Client: The target is a Streptomyces PknH-like extracellular domain-containing protein: MALLTKPLLTSALLPLSQMPAGWSTDNSSTSSGDKTFCDYRQPHKAQVQVFRTFQKGGGLTATVASVGLRQYASASDAAESFAAMEKALESCHKETYQGSVLKYSPMSVDKLGDSSLGVRIDSDGTTALQQFTLDGPTLINVGTGGLADAEADTAIKLLRDQVDRYEAAARQ

The starting nanobody, numbered sequentially, is: DVQLQASGGGSVQAGGSLRLSCVASQNVLGSPYVGWYRQVPGSQRERVALILFDLISIAGSVEGRFTISRDNAKNSIYLQMNNLKPEDSAVYYCRANKKRDYWGQGTQVTVSS

Folding the sequences together gives this model.
Amino acid sequence: MALLTKPLLTSALLPLSQMPAGWSTDNSSTSSGDKTFCDYRQPHKAQVQVFRTFQKGGGLTATVASVGLRQYASASDAAESFAAMEKALESCHKETYQGSVLKYSPMSVDKLGDSSLGVRIDSDGTTALQQFTLDGPTLINVGTGGLADAEADTAIKLLRDQVDRYEAAARQ
Amino acid sequence: DVQLQASGGGSVQAGGSLRLSCVASQNVLGSPYVGWYRQVPGSQRERVALILFDLISIAGSVEGRFTISRDNAKNSIYLQMNNLKPEDSAVYYCRANKKRDYWGQGTQVTVSS
């Protein structure tokens, strides 16, 4: 997989046209969050990272989705970062974050890229699904969240579509 | 019972700024689902800004102009509103969902041209 410039990596993010019906772009999201999982510490800093957020429902039950690409200096750096996250999640069953207890459980994910993992996060009736795919020098992330319904079927489809789009861009 | 108190509304001219505050009597604003909503007479409440776990979602109509933040030490969330427009005039409500909904009483924002 070739290293991409930031503009090319940005164009590899899923566009609204590839989202299912009912989703709209949330262009004003400036943060994908720096939240980690329990004791996870990044062994390497990504050299380029890009994100896009989408929303479904403008009312009281809004659901959010995010897609992200974090490109490291090398495939080895990306793999070490993924492995550190896997290790942290082995013992991360719950934590307190900003006053809420977050409960972590495994989420089944498709076998994509070099490696993939998923985690379900539950807190007081709110659910998030976080999926990660290691693909060469890049860590691909798809997250979804909402009240009770985190759009699991959508999340699974979005990860496959985001991996496919990234791979198409990184082979050029 | 738990009380959310919204404040910081007022009257400003177009192009102005306001900062809304929402303070909780208990730690419900440490919830994974908190946000700001607004309502004009005759319409349903619409989402303006949402924090969902570590994700922030901002409604397209206020993108680039409004920012949501949280200060857990003060049991508070904030809405910074810049470059205000007359169409931003509404009652603004803070919300936290922690097994059930908790709503602030609302604070009026009025933007004149």

Where does it sit?

Consultant: Across a strand surface and its surrounding loops. CDR2 lies on the strands, while CDR1, CDR3 and framework residues meet the loops. The structures are models, so every effect on binding is a prediction, not a measurement.

Client: What about D54→L + I58→L + K98→H? In CDR2, D54 touches target K35 and I58 meets target D26 and S28; CDR3's K98 touches target D124.

Consultant: Predicted binding is much weaker. H98 hydrogen-bonds to target D124 and L54 adds target T36, but binder Y33 loses target T126 and G146. Removing an acid beside the target's lysine may also hurt.

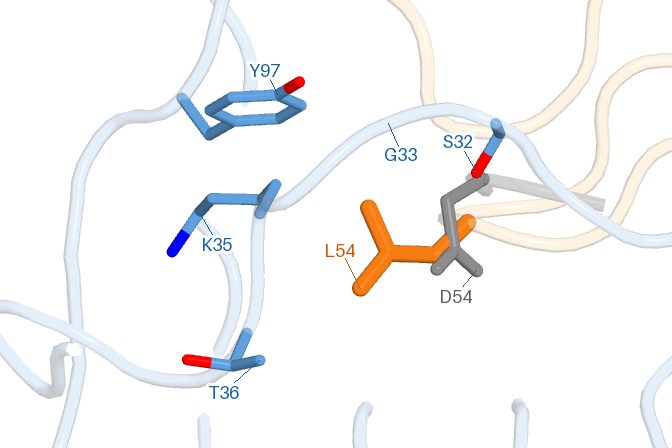
D54→L near target K35 and T36, with the old side chain gray, the new orange and target residues blue. Only one of the repeated predictions is pictured each time, with dashes for its possible hydrogen bonds; the text goes by what most predictions agree on, which may be fewer bonds.

Client: And G30→S + Y33→F + D54→W + I58→F? In CDR1, G30 hydrogen-bonds to target S100, and Y33 touches target A62, T126, G146 and L147.

Consultant: This mutant comes out ahead in the prediction and becomes the parent, the design to beat. W54 spans target S32, K35, Y97 and I121, and S30 adds target G99. Tryptophan's broad ring plausibly covers surface that aspartate cannot, though no replacement is isolated.

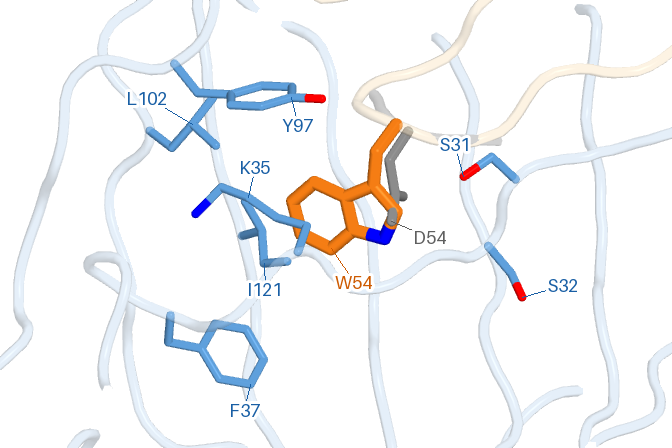
D54→W among target K35, Y97 and I121.

Client: Take P32→V + L52→D + F58→G. These positions touch target S123 and T126, G145, and S28, respectively.

Consultant: It falls far behind in the prediction. The pose shifts, D52 and G58 make only glancing contact, and binder F53 loses target I121, S123 and T126. A charge against the uncharged strand surface is probably costly.

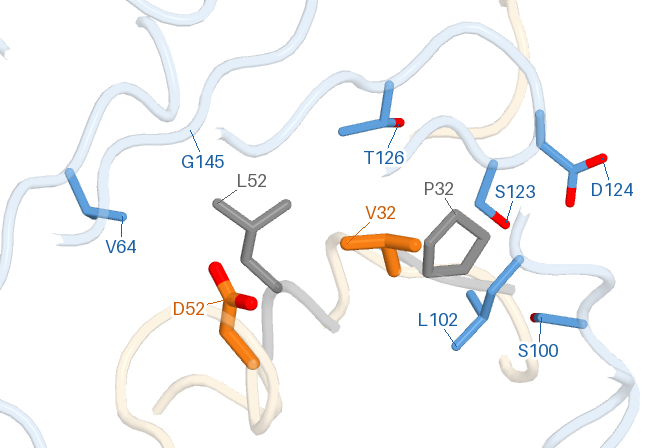
P32→V + L52→D near target V64, T126 and G145.

Client: What of S57→P + R95→Q + K98→R? S57 hydrogen-bonds to target D26, CDR3's R95 to the backbone of target L60, and K98 touches target D124.

Consultant: Predicted binding is far weaker, in a different pose. R98 forms a salt bridge with target D124, but Q95 has no lasting contact and P57 lands by target F37 and F132. Glutamine may be too short to replace arginine, and proline may distort CDR2.

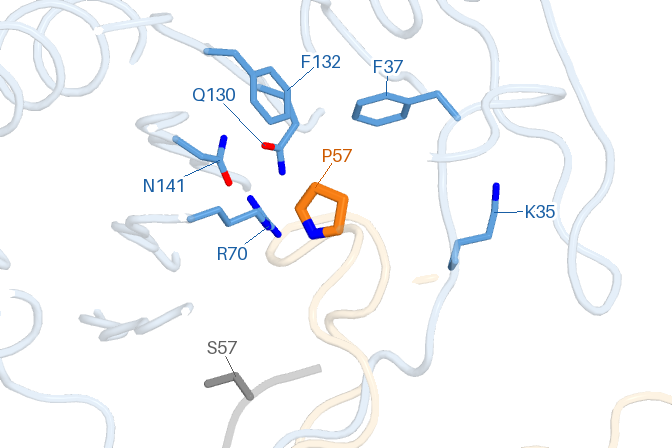
S57→P near target F37, Q130 and F132, with the old binder laid onto the new pose.

Client: How about P32→I + F53→L? P32 rests on target S123 and T126; F53 covers those plus target L102, I121, T127 and A128.

Consultant: The mutant comes out behind in the prediction. I32 keeps proline's contacts, but L53 retains only target L102. This largely nonpolar patch seems to need a ring's breadth.

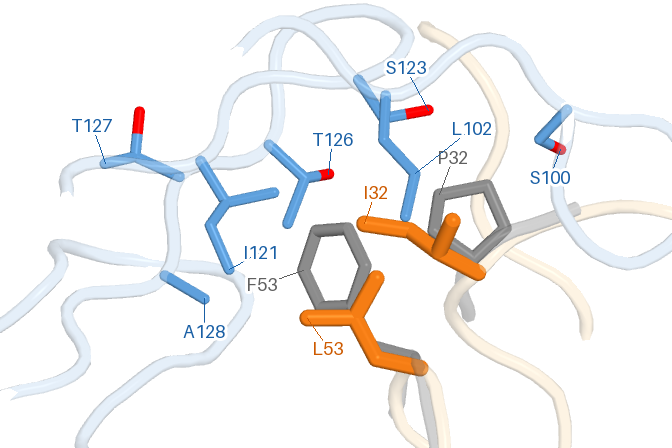
P32→I + F53→L near target L102, S123 and T126.

Client: And F53→I + R95→L, at that patch and the bond to target L60?

Consultant: Predicted binding is much weaker. I53 holds only target L102 and T126, and L95 finds no steady partner. Losing both the ring and arginine's hydrogen bond probably compounds the damage.

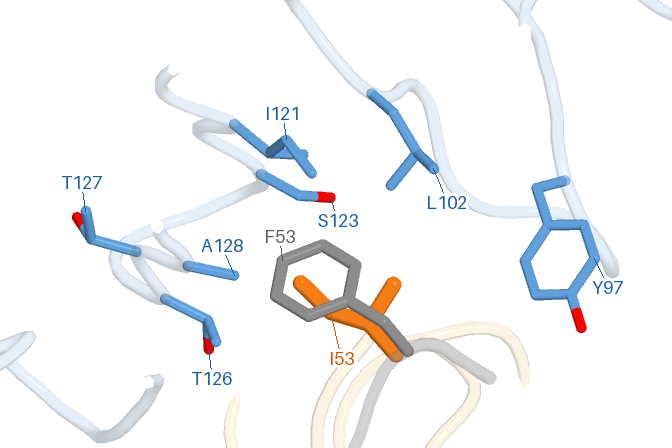
F53→I near target L102, I121 and T126.

Client: Consider P32→I + L52→H + W54→K + K99→R. P32 touches target S123 and T126, L52 target G145, and W54 the target's K35–Y97 patch; CDR3's K99 bonds backbone to backbone with target D124.

Consultant: This one is behind in the prediction. R99 keeps that bond and H52 meets target G146, but I32 loses target T126 and K54 touches only target Y97. Lysine likely covers too little and brings a like charge near target K35.

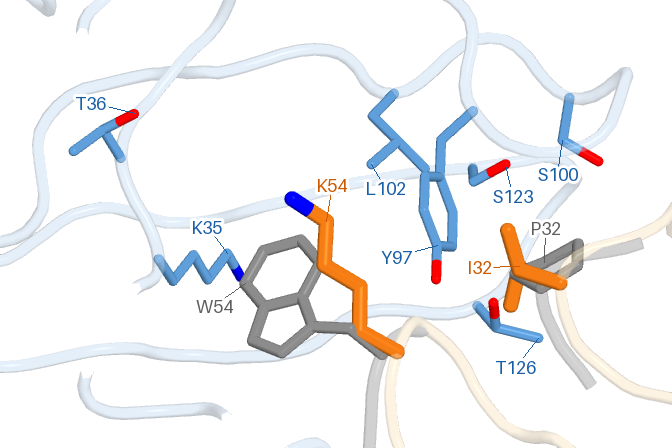
W54→K + P32→I near target K35, Y97 and S123.

Client: What about F33→Y + K98→V? F33 touches target A62 and L147, and K98 target D124.

Consultant: Predicted binding is essentially unchanged, so the parent stays. Y33 regains its hydrogen bond to target A62's backbone, and V98 still touches target D124. Unless the effects cancel, neither that hydroxyl nor the charge at 98 matters much.

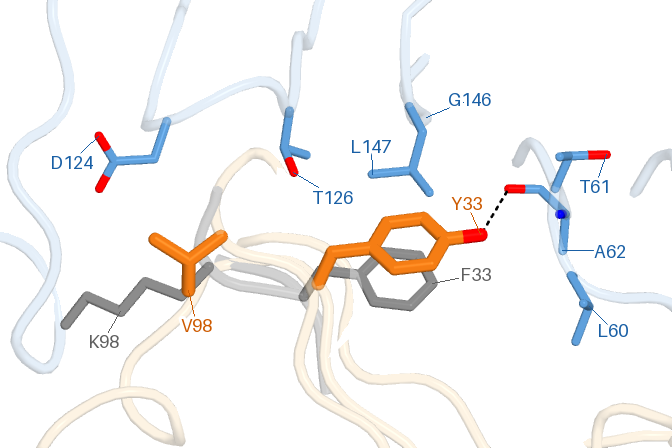
F33→Y + K98→V near target A62, D124 and L147.

Client: And F53→Y + F58→Y + K98→H? The old residues meet the target's L102–I121 patch, S28 and D124, respectively.

Consultant: Predicted binding is weaker. Y53 hydrogen-bonds to target T126 and H98 to target D124, but Y58 only grazes the target and binder K99 loses its backbone bond. Those losses may outweigh the new bonds.

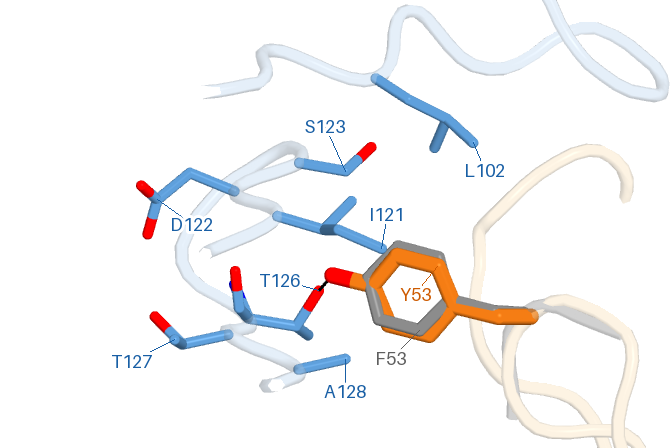
F53→Y near target L102, I121 and T126.

Client: Take W54→D + L55→M + F58→I. W54 spans target S32, K35, Y97 and I121, L55 touches target T53 and V64, and F58 target S28.

Consultant: It comes out behind in the prediction. D54 hydrogen-bonds to target G33 and Q130 but leaves target Y97 and I121. M55 reaches target G143 and T144, while I58 has little contact. Polar bonds apparently cannot repay the lost aromatic packing.

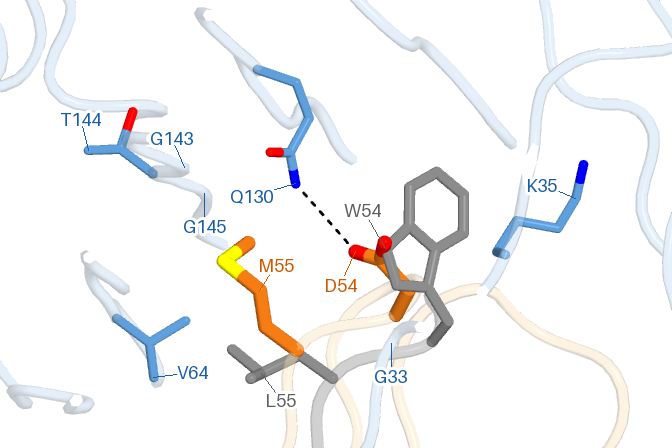
W54→D + L55→M near target K35, V64 and Q130.

Client: What of S30→G + K99→E? S30 meets target G99 and S100, and K99 holds target D124.

Consultant: The prediction puts it behind. G30 keeps the backbone bond to target S100 but loses target G99, and E99 loses its bond to target D124. Repulsion between the two acids is a likely contributor.

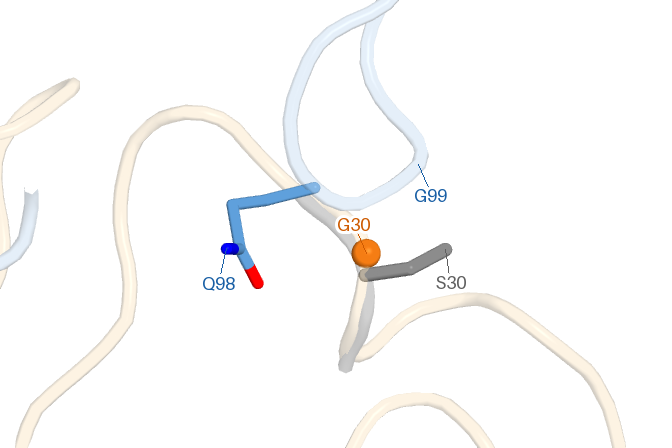
S30→G near target Q98 and G99.

Client: How about F33→M + F53→Y + N97→H? F33 touches target A62 and L147, F53 the target's L102–I121 patch, and CDR3's N97 target L147.

Consultant: Predicted binding is stronger, and this becomes the parent. M33 keeps both contacts, H97 adds target G125, and Y53 combines ring packing with hydrogen bonds to target T126. Y53 also appears in a weaker mutant, so any benefit seems to depend on the accompanying replacements.

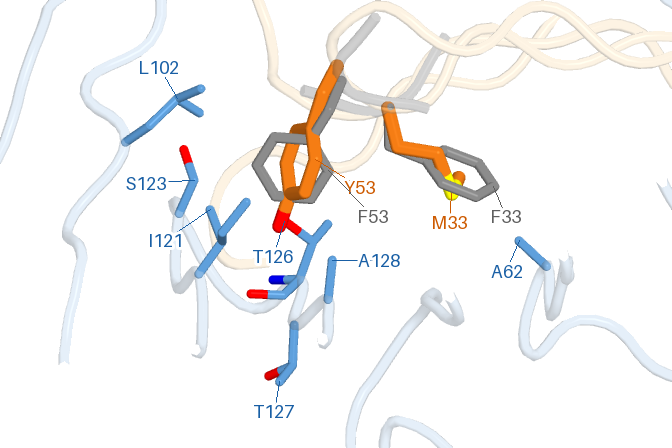
F53→Y + F33→M near target A62, I121 and T126.

Client: And M33→R + I56→L + S57→K? M33 touches target A62 and L147, I56's backbone bonds to target S28 and T30, and S57 to target D26.

Consultant: This mutant lands far behind in the prediction. R33 and K57 form salt bridges with target D149 and D26, but the pose shifts and binder S30 and P32 lose target S100. Accommodating the long charged side chains may pull CDR1 out of place.

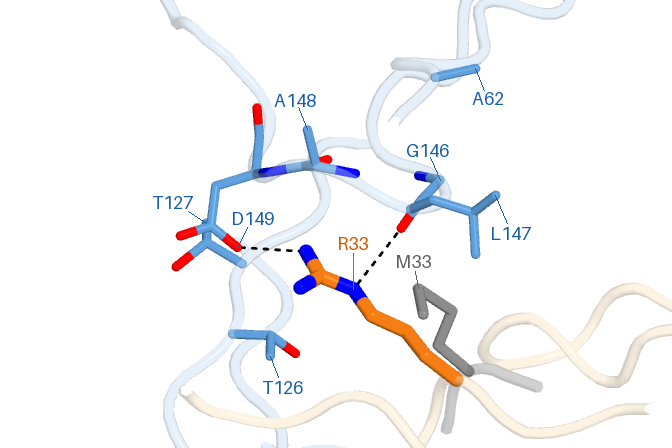
M33→R near target G146, L147 and D149.

Client: Consider S30→F + S57→F. S30 meets target G99 and S100, and S57 bonds to target D26.

Consultant: It comes out ahead in the prediction and is the new parent. F30 keeps serine's contacts. F57 trades its hydrogen bond for target T53 and V64, and binder W54 gains target F37. Covering that nonpolar strand surface is the likeliest benefit, though F30 may contribute.

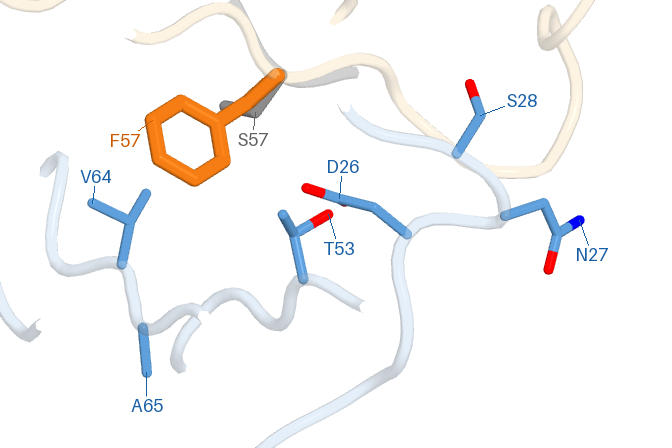
S57→F near target D26, T53 and V64.

Client: What about F30→V + S31→Q + I56→L? F30 meets target G99 and S100, while S31 and I56 just brush target S100 and T30.

Consultant: Predicted binding is weaker. Q31's backbone now bonds to target S100, but V30 hardly reaches that loop and L56 stays peripheral. Branched valine may fit poorly where glycine, serine and phenylalanine all keep the backbone bond.

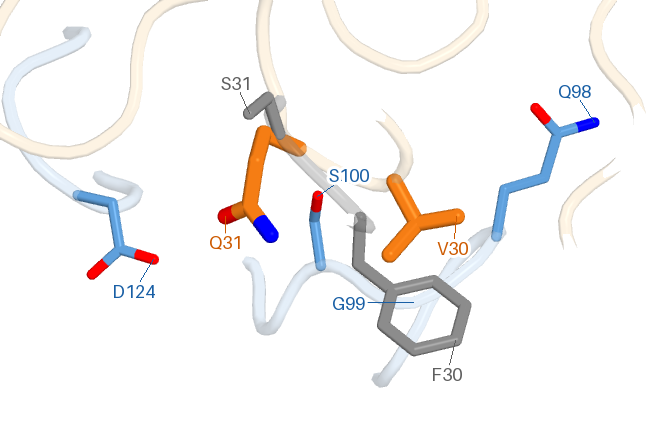
F30→V + S31→Q near target G99 and S100.

Client: And L50→I + L55→H? These CDR2 leucines only skim target V64 and Q130, respectively.

Consultant: The mutant finishes behind in the prediction. I50 gains target A62 as binder M33 loses it, H55 remains marginal, and framework R47 loses its backbone bond to target G58. The leucines may support their neighbors, but the contacts leave the cause unclear.

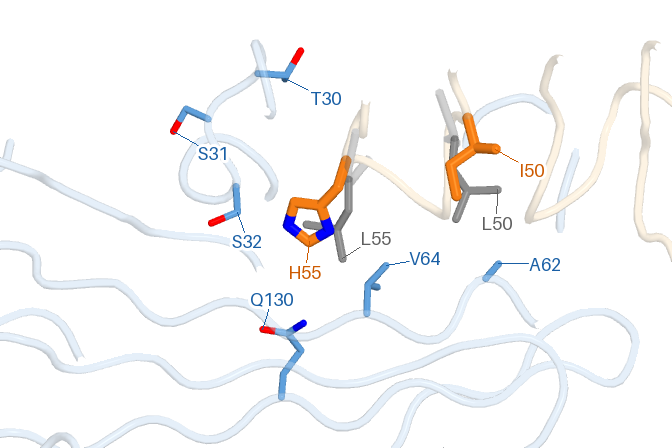
L50→I + L55→H near target A62, V64 and Q130.

Client: Which design is best overall?

Consultant: The current parent, carrying G30→F + Y33→M + F53→Y + D54→W + S57→F + I58→F + N97→H. Its predicted binding is far stronger than the start's, with a confidently modeled interface: DVQLQASGGGSVQAGGSLRLSCVASQNVLFSPMVGWYRQVPGSQRERVALILYWLIFFAGSVEGRFTISRDNAKNSIYLQMNNLKPEDSAVYYCRAHKKRDYWGQGTQVTVSS

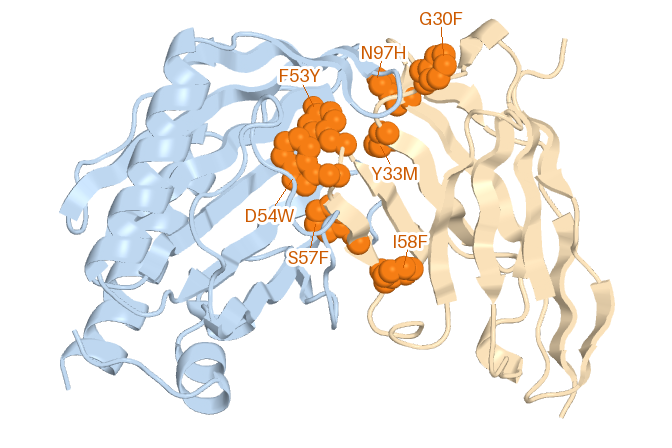
The final complex, with the target pale blue, the binder pale orange and side chains that differ from the start as orange spheres.

Client: What does this target want from a binder?

Consultant: The predictions favor an aromatic CDR2: tyrosine or phenylalanine at 53 over target L102 and I121, tryptophan at 54 against target K35, F37 and Y97, and phenylalanine at 57 on target T53 and V64. Around it, they favor P32 and L52 by target T126, an uncharged, bulky residue at 33 by target L147, and a residue at 30 that keeps the backbone bond to target S100. Binder R47, R95 and K99 supply hydrogen bonds to target Q55, L60 and D124, while 98 tolerates valine.

They disfavor aliphatic residues at 53, charges at 33, 52 or 54, proline or lysine at 57, an acid at 99 and losing R95. Because replacements come in groups, each preference is an inference, but new salt bridges do not rescue predicted binding when the pose is disturbed.